Student: The target is a sigma factor from Bacillales, possibly just one domain of it. What is the site like?

Tutor: It is a mostly helical surface with both nonpolar and polar side chains. All structures and binding outcomes here are computed, and none is measured.

Student: Here is the target sequence: MNIKLGLVARAKAGDSDAFQMLIHQEKANLYKMAFVYTRNEDDALEVFQETVYKALISISTLKDDQYVTTWLTRVLINTSVQHRGSGLSFRGLV

The starting binder is this nanobody: QVQLVESGGGLVQPGRSLRLSCAASGYTLSKQLAAWYRQAPGKQRELVASIIGLDLELYADSVKGRFTISRDNGKNTVYLQMNSLKPEDTAVYYCNVGVREYWGQGTQVTVSS

Structure prediction before any mutation:
């Protein structure tokens, strides 16, 4: 039995418990990656929050459930870059 | 039209508790992101706690174990229970829904002897 694929399918159907369980499995890696990109604990927390929210509203668009971890990672990276770019736009014209 | 109304701030002594409320209208909080941010004088606004989806909770390290975020979907309200308050918790606390999309006007929390 592939418990992770079952969680993805349930999360895509709007099952909030399944979504939460899926995110808990990915949390440590996602949080670590957010820190790598932001280099700041407060910014990493915000990036992680945004990643989880974006994933919540868009997981139904995931075409192949086997790639959920890669997909979450890509959402996080894009969010991290967007977050840094916003900060660079404000301060980063050095 | 989305409105967020924070309440429950005030002046308290260190070690005491406060409960902040954020009542939403024009926006349904169920299964959404709701968060508390704070801004102390001379500092940038920082994320304190979030509740995402059904009950996924996130906390800044500085408040873990002391603060608890919760949501009452029947009242369309999000709460921040703040225990063991410290002077460094002094700030204006803002309710946020969405990813920094809608904000309340803020409620002042002052922790002082």
């Amino acid at each position: 039995m592939n418990i992770k694929l079952g969680l993805v399918a349930r999360a895509k159907a709007g099952d909030s418990d399944a979504f939460q369980m899926l995110i808990h499995q990915e949390k440590a890696n996602l949080y670590k990656m957010a820190f790598v990109y932001t280099r700041n604990e407060d910014d990493a927390l915000e990036v992680f929050q945004e990643t989880v929210y974006k994933a919540l509203i868009s997981i139904s668009t995931l075409k192949d459930d086997q790639y959920v971890t890669t997909w979450l990672t890509r959402v996080l990276i894009n969010t991290s870059v967007q977050h840094r770019g916003s900060g660079l736009s404000f301060r980063g014209l050095v | 039209q989305v409105q967020l109304v924070e309440s429950g701030g005030g002046l308290v002594q260190p070690g005491r508790s406060l409960r902040l409320s954020c009542a939403a209208s024009g926006y349904t909080l169920s299964k959404q992101l709701a968060a508390w941010y704070r801004q102390a004088p001379g500092k940038q606004r920082e994320l304190v706690a979030s509740i995402i989806g059904l009950d996924l909770e996130l906390y800044a390290d500085s408040v873990k174990g002391r603060f608890t975020i919760s949501r009452d979907n029947g009242k369309n309200t999000v709460y921040l229970q703040m225990n063991s308050l410290k002077p460094e918790d002094t700030a204006v606390y803002y309710c946020n829904v969405g990813v920094r999309e809608y904000w309340g006007q803020g409620t002042q929390v002052t922790v002082s002897s």

Numbering runs sequentially along each chain, with no antibody scheme. Each step applies swaps to the best design so far, the incumbent. What does Y27Q + L54I + L56P + R100Q do?

Tutor: Binder Tyr27 grazes target Tyr53, Leu54 rests on target Ser16, Leu56 on target Ile23 and Val52, and Arg100 forms salt bridges with target Glu46 and Glu50. The set is predicted to be very damaging, and no reliable pose emerges. Proline may distort CDR2, though any of these swaps could contribute.

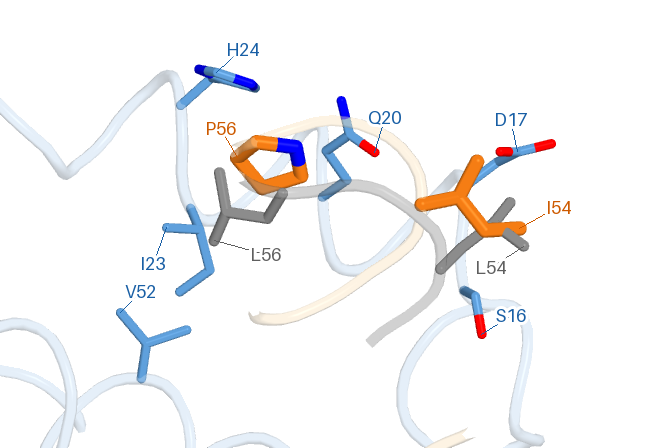
L56P and L54I near target Ser16, Ile23 and Val52, with old side chains gray, new ones orange and target residues blue. Only one of the repeated predictions is pictured each time, with dashes for its possible hydrogen bonds; a bond that most other predictions lack is treated as absent in the text.

Student: What about I52T + G53W + D55Y?

Tutor: In CDR2, Ile52 lies against target Gln49, Val52 and Tyr53, Gly53 brushes target Leu56, and Asp55 hydrogen-bonds to target Gln20. This ranks far lower, with no dependable placement. Threonine offers less nonpolar surface, and the aromatics may crowd the loop.

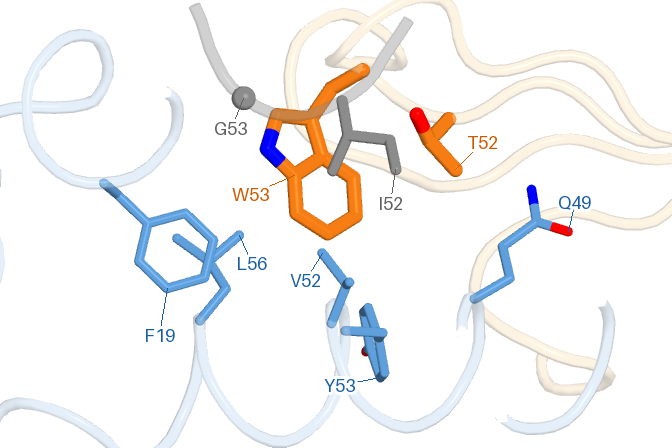
I52T and G53W beside target Gln49, Val52, Tyr53 and Leu56.

Student: D55N + R100H changes the binder residue bonded to target Gln20 and the one paired with target Glu46 and Glu50. How does it fare?

Tutor: It ranks higher and becomes the incumbent. Asn55 keeps the Gln20 bond. His100 hydrogen-bonds to target Glu46 and leans on target Arg91, and binder Tyr37 gains a bond to that glutamate. The salt bridges seem dispensable, perhaps because histidine is easier to seat beside an arginine, but neither swap is isolated.

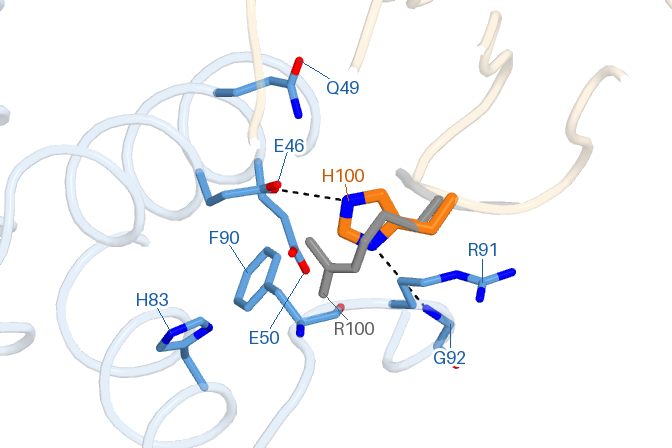
R100H among target Glu46, Glu50, Phe90 and Arg91.

Student: And K31R + A35S + L56K?

Tutor: Binder Lys31 and Ala35 only skim target Leu56 and Gln49, respectively, while binder Leu56 contacts target Ile23. The variant ranks far lower and cannot be placed with confidence. A charge against that nonpolar patch is a plausible cause.

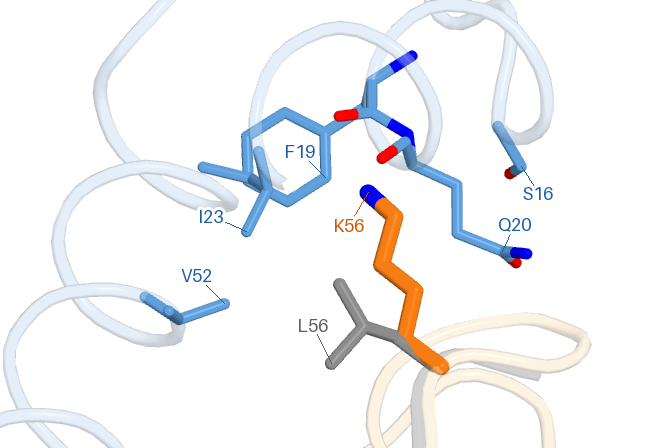
L56K near target Phe19, Gln20, Ile23 and Val52.

Student: How does S50T + L56I + Y59N compare?

Tutor: Binder Ser50 touches and hydrogen-bonds to target Gln49, Leu56 meets target Ile23, and Tyr59 grazes target Leu45. Together the swaps are predicted to be very damaging, leaving the pose uncertain. Threonine's extra methyl might crowd Gln49, but the contacts do not identify a cause.

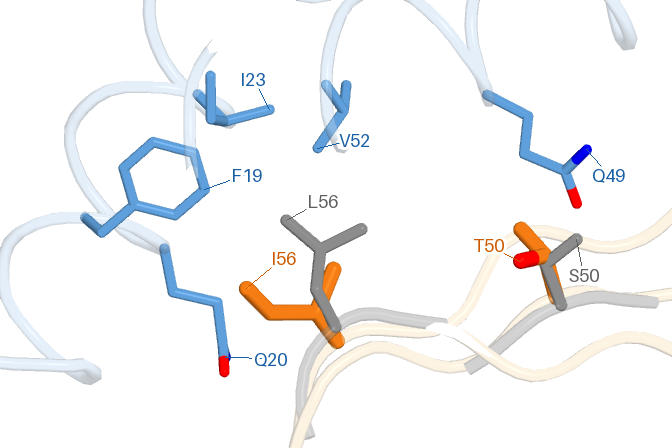
L56I and S50T with target Ile23, Gln49 and Val52.

Student: What happens with L33T + S50G + I52S + G53I?

Tutor: Binder Leu33 and Ile52 cover target Gln49 and Tyr53, with Ile52 also reaching Val52. Ser50 bonds to Gln49, and Gly53 skims target Leu56. The result ranks far lower, without a trustworthy pose. Shrinking several side chains around Gln49 probably removes both packing and a hydrogen bond.

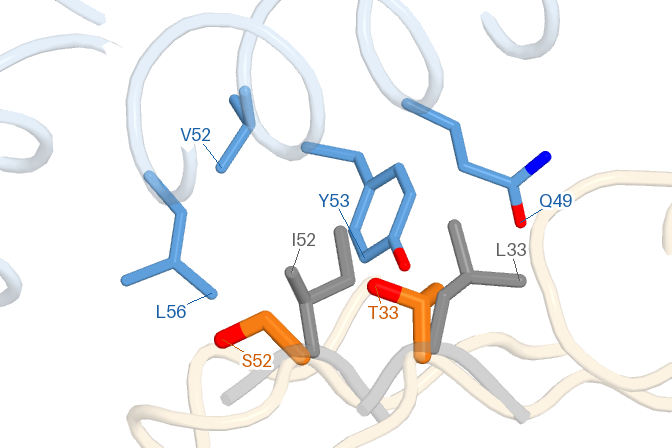
I52S and L33T facing target Gln49, Val52 and Tyr53.

Student: L33R + A35K + I52L + Y59D also replaces Leu33 and Ile52 over target Gln49 and Tyr53, plus the binder residues that brush Gln49 and Leu45. What is the prediction?

Tutor: It is predicted to be very damaging, and no convincing complex forms. Long charged side chains may fit poorly where leucine and alanine sit close to Gln49.

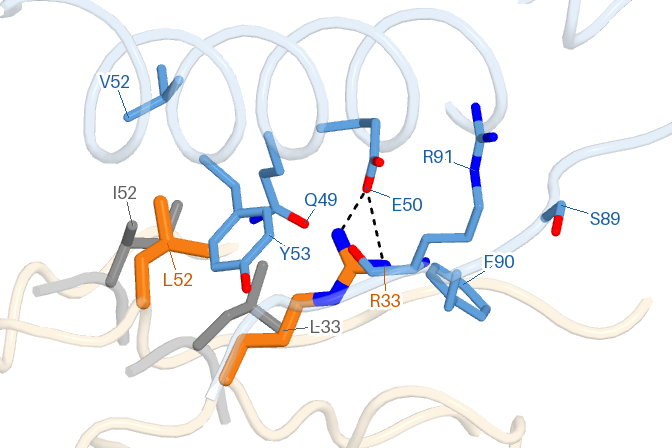
I52L and L33R near target Gln49, Glu50, Val52 and Tyr53.

Student: What about N55S + L56T + Y59E?

Tutor: Binder Asn55 bonds to target Gln20, Leu56 rests on target Ile23, and Tyr59 lightly meets target Leu45. This ranks far lower, with the binder's position unresolved. Serine and threonine may be too short to maintain the loop's contacts.

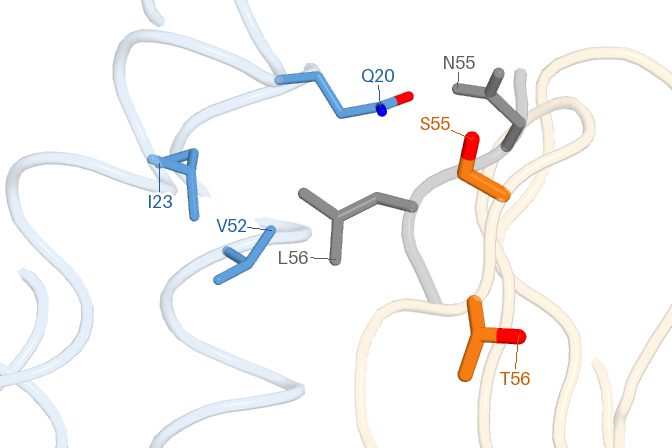
L56T and N55S beside target Gln20, Ile23 and Val52.

Student: And A35L + I52L + H100D?

Tutor: Binder Ala35 skims target Gln49, Ile52 covers Gln49, Val52 and Tyr53, and His100 meets target Glu46 and Arg91. The combination ranks far lower and yields no reliable pose. Aspartate could be repelled by Glu46, and the leucines may be the wrong shape.

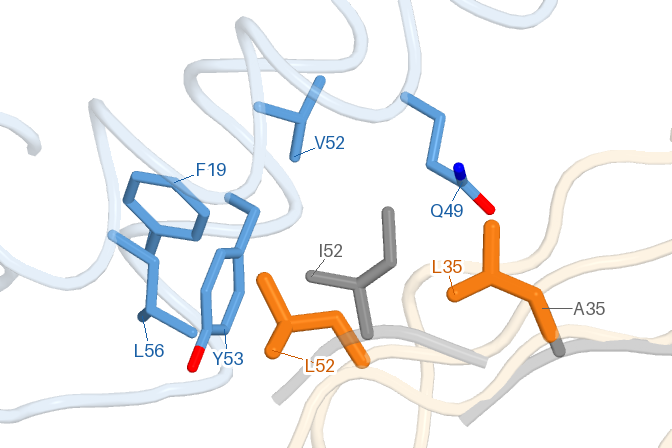
I52L and A35L near target Gln49, Val52 and Tyr53.

Student: How does G53L + L56M + L58I do?

Tutor: Binder Gly53 brushes target Leu56, the binder's own Leu56 contacts target Ile23, and Leu58 lies on target Phe48 and Gln49. The variant ranks lower. Leu53 now reaches target Gln20 and Leu56, Met56 spreads over target Phe19, Gln20, Ile23 and Val52, and Ile58 adds target Leu45. However, binder Ile52 loses Gln49 and Leu54 loses Ser16. The added bulk may displace the loop, so broader contact need not help.

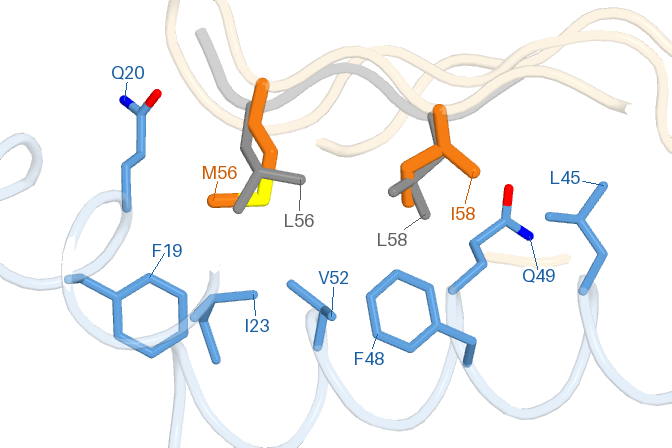
L56M and L58I against target Phe19, Ile23, Leu45 and Phe48.

Student: What does L33E + N55Y + L58I give?

Tutor: Binder Leu33 covers target Gln49 and Tyr53, Asn55 bonds to Gln20, and Leu58 meets Phe48 and Gln49. The step is predicted to be very damaging, with no credible placement. Glutamate may suit the tyrosine ring poorly, and Tyr55 may be too large for asparagine's role.

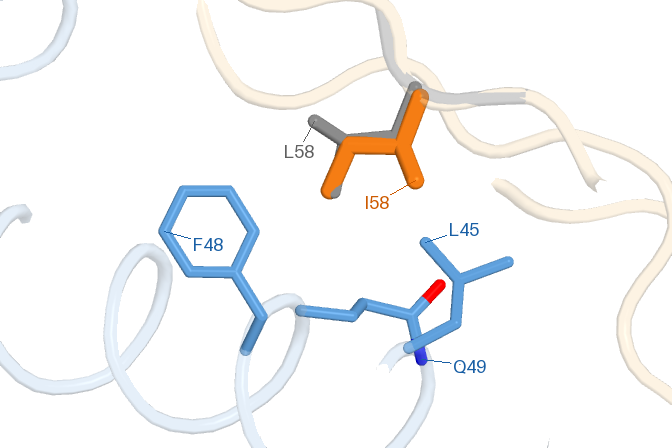
L58I beside target Leu45, Phe48 and Gln49.

Student: And L54R + L58I + V99L?

Tutor: Binder Leu54 rests on target Ser16, Leu58 on Phe48 and Gln49, and Val99, in CDR3, on target Glu50 and Tyr53. These swaps are predicted to be advantageous, giving a new incumbent. Arg54 and Leu99 keep those partners, while Ile58 adds target Leu45. Binder Arg45 gains a hydrogen bond involving backbone with target Arg91, and binder Leu56 reaches target Phe19, although Ile52 loses Gln49 and binder Lys64 nears target Lys27, a like charge. Better nonpolar fit may explain the gain, but L58I also appears in lower-ranked variants and cannot take the credit alone.

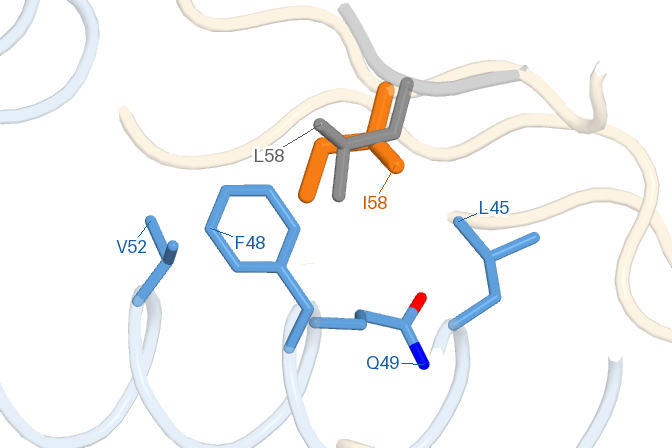
L58I with target Leu45, Phe48, Gln49 and Val52.

Student: What about L56M + I58V + Y59S + L99P?

Tutor: Binder Leu56 now covers target Phe19, Gln20, Ile23 and Val52, and Ile58 covers Leu45, Phe48 and Gln49. Tyr59 grazes target Leu45, and Leu99 lies on Glu50 and Tyr53. This ranks far lower, and the pose is indeterminate. Proline may bend CDR3 while valine leaves space unfilled.

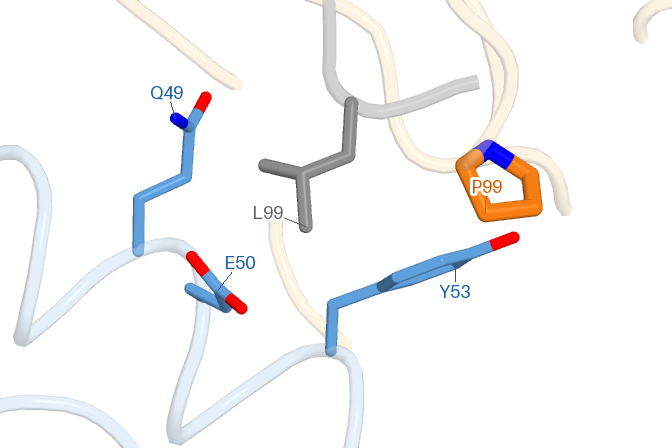
L99P near target Gln49, Glu50 and Tyr53.

Student: L56G + Y59I + L99K revisits the binder residues at the target's Ile23 patch, at Leu45, and at Glu50 and Tyr53. How does it rank?

Tutor: Far lower. The binder shifts, Gly56 only brushes target Gln20, and Ile59 still grazes Leu45. Lys99 keeps its packing and adds a salt bridge to target Glu50, while binder Ile52 moves onto Phe19 and Gln20. Hydrogen bonds from binder Gln32 to target Tyr53 and binder Arg45 to target Arg91 disappear. The salt bridge apparently cannot offset an emptied nonpolar patch.

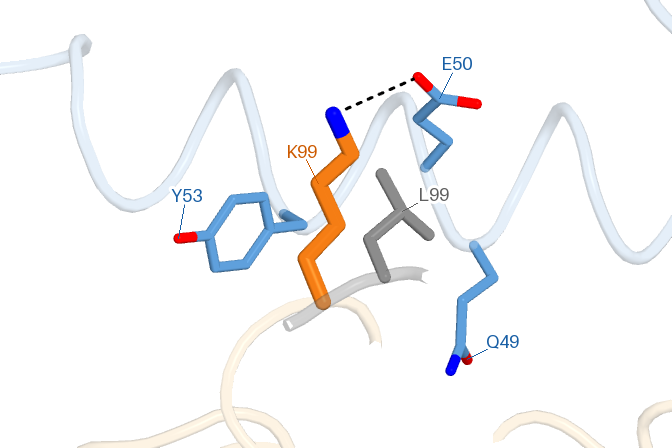
L99K beside target Gln49, Glu50 and Tyr53.

Student: And Q32A + I58M?

Tutor: Binder Gln32 hydrogen-bonds to target Tyr53, and Ile58 lies on Leu45, Phe48 and Gln49. The pair is predicted to be very damaging. Ala32 has no stable contact, and Met58 keeps Phe48 and Gln49 but lets go of Leu45. Binder Asn55 loses its bonds to target Asp17 and Gln20, and Arg45 its bond to target Arg91. Such scattered losses suggest altered seating, which either swap could cause.

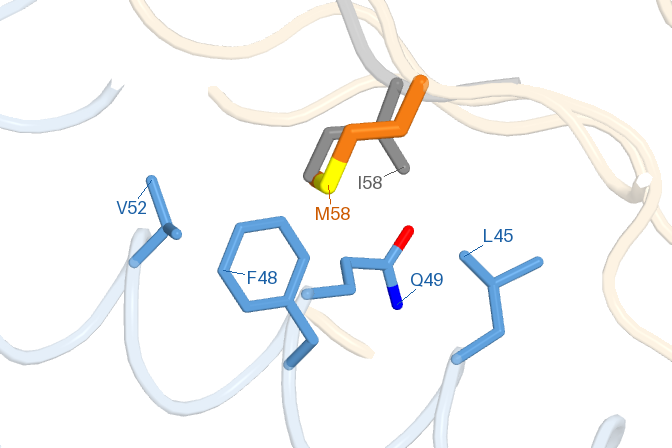
I58M near target Leu45, Phe48, Gln49 and Val52.

Student: What does S30G + Q32G + L33Y + L56I do?

Tutor: In CDR1, Ser30 has no lasting contact, Gln32 bonds to target Tyr53, and Leu33 covers Gln49 and Tyr53. Binder Leu56 covers target Phe19, Gln20, Ile23 and Val52. The variant ranks higher and takes over as incumbent. Gly30 stays clear of the target and Gly32 only skims Tyr53, but Tyr33 retains the packing and adds a hydrogen bond to Gln49. Ile56 keeps the same partners, binder Ile52 regains Gln49, and Asn55 draws closer to Gln20. The glycines may help the tyrosine settle, though no swap is isolated. The Gln32 bond is dispensable here, and L56I, part of an earlier setback, is tolerated in this company.

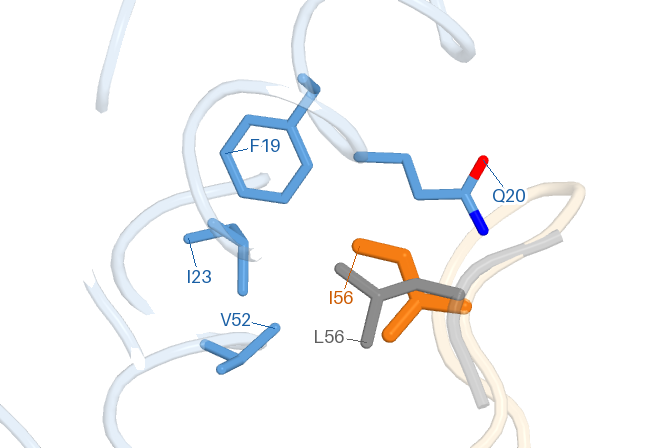
L56I against target Phe19, Gln20, Ile23 and Val52.

Student: How about Y33F + I52N + N55T?

Tutor: Binder Tyr33 bonds to target Gln49 and lies on Tyr53, Ile52 covers Gln49, Val52 and Tyr53, and Asn55 bonds to Asp17 and Gln20. The set is predicted to be very damaging, with no reliable pose. Losing tyrosine's hydroxyl, making position 52 polar and replacing the amide at 55 could each contribute.

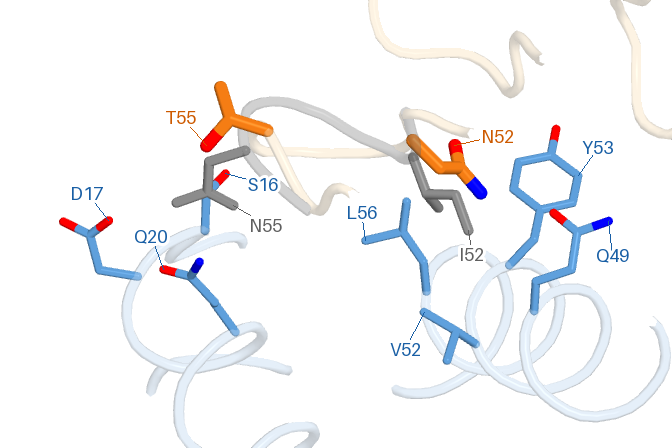
I52N and N55T near target Asp17, Gln20, Val52 and Tyr53.

Student: Which design is best overall?

Tutor: The one carrying S30G + Q32G + L33Y + L54R + D55N + L56I + L58I + V99L + R100H. It ranks far higher than the start, and its predicted interface is confident.

Its sequence is: QVQLVESGGGLVQPGRSLRLSCAASGYTLGKGYAAWYRQAPGKQRELVASIIGRNIEIYADSVKGRFTISRDNGKNTVYLQMNSLKPEDTAVYYCNVGLHEYWGQGTQVTVSS

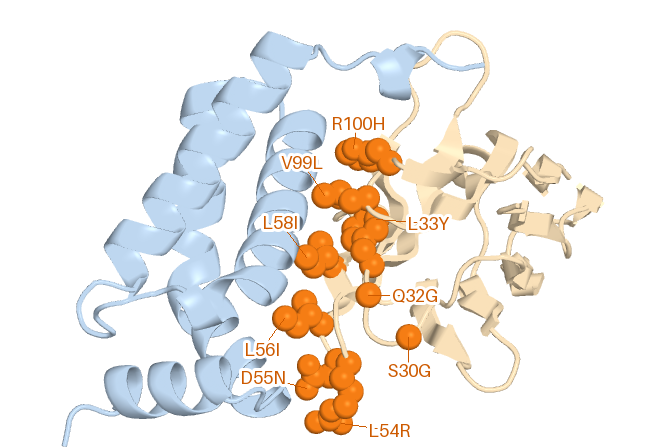
The whole final complex, with the target pale blue, the binder pale orange and side chains that differ from the start as orange spheres.

Student: What does this target want from a binder?

Tutor: The predictions favor branched nonpolar side chains at binder positions 52, 56 and 58, covering target Phe19, Ile23, Leu45, Phe48, Val52 and Tyr53, with Leu99 also on Tyr53. They favor hydrogen bonds to target Gln49 from binder Tyr33, Tyr37 and Ser50. At one edge, binder Arg54 forms a salt bridge with target Asp17, and Asn55 bonds to Asp17 and Gln20. At the other, binder His100 bonds to target Glu46, while framework residues Gln44, Arg45 and Trp103 engage target Phe90 and Arg91.

The predictions argue against replacing binder Ile52, enlarging Gly53 or Ala35, putting a charge at 33, or making 56 tiny, polar or proline. Since every swap comes with others, these are patterns among combinations, and an added contact or salt bridge does not by itself mean stronger predicted binding.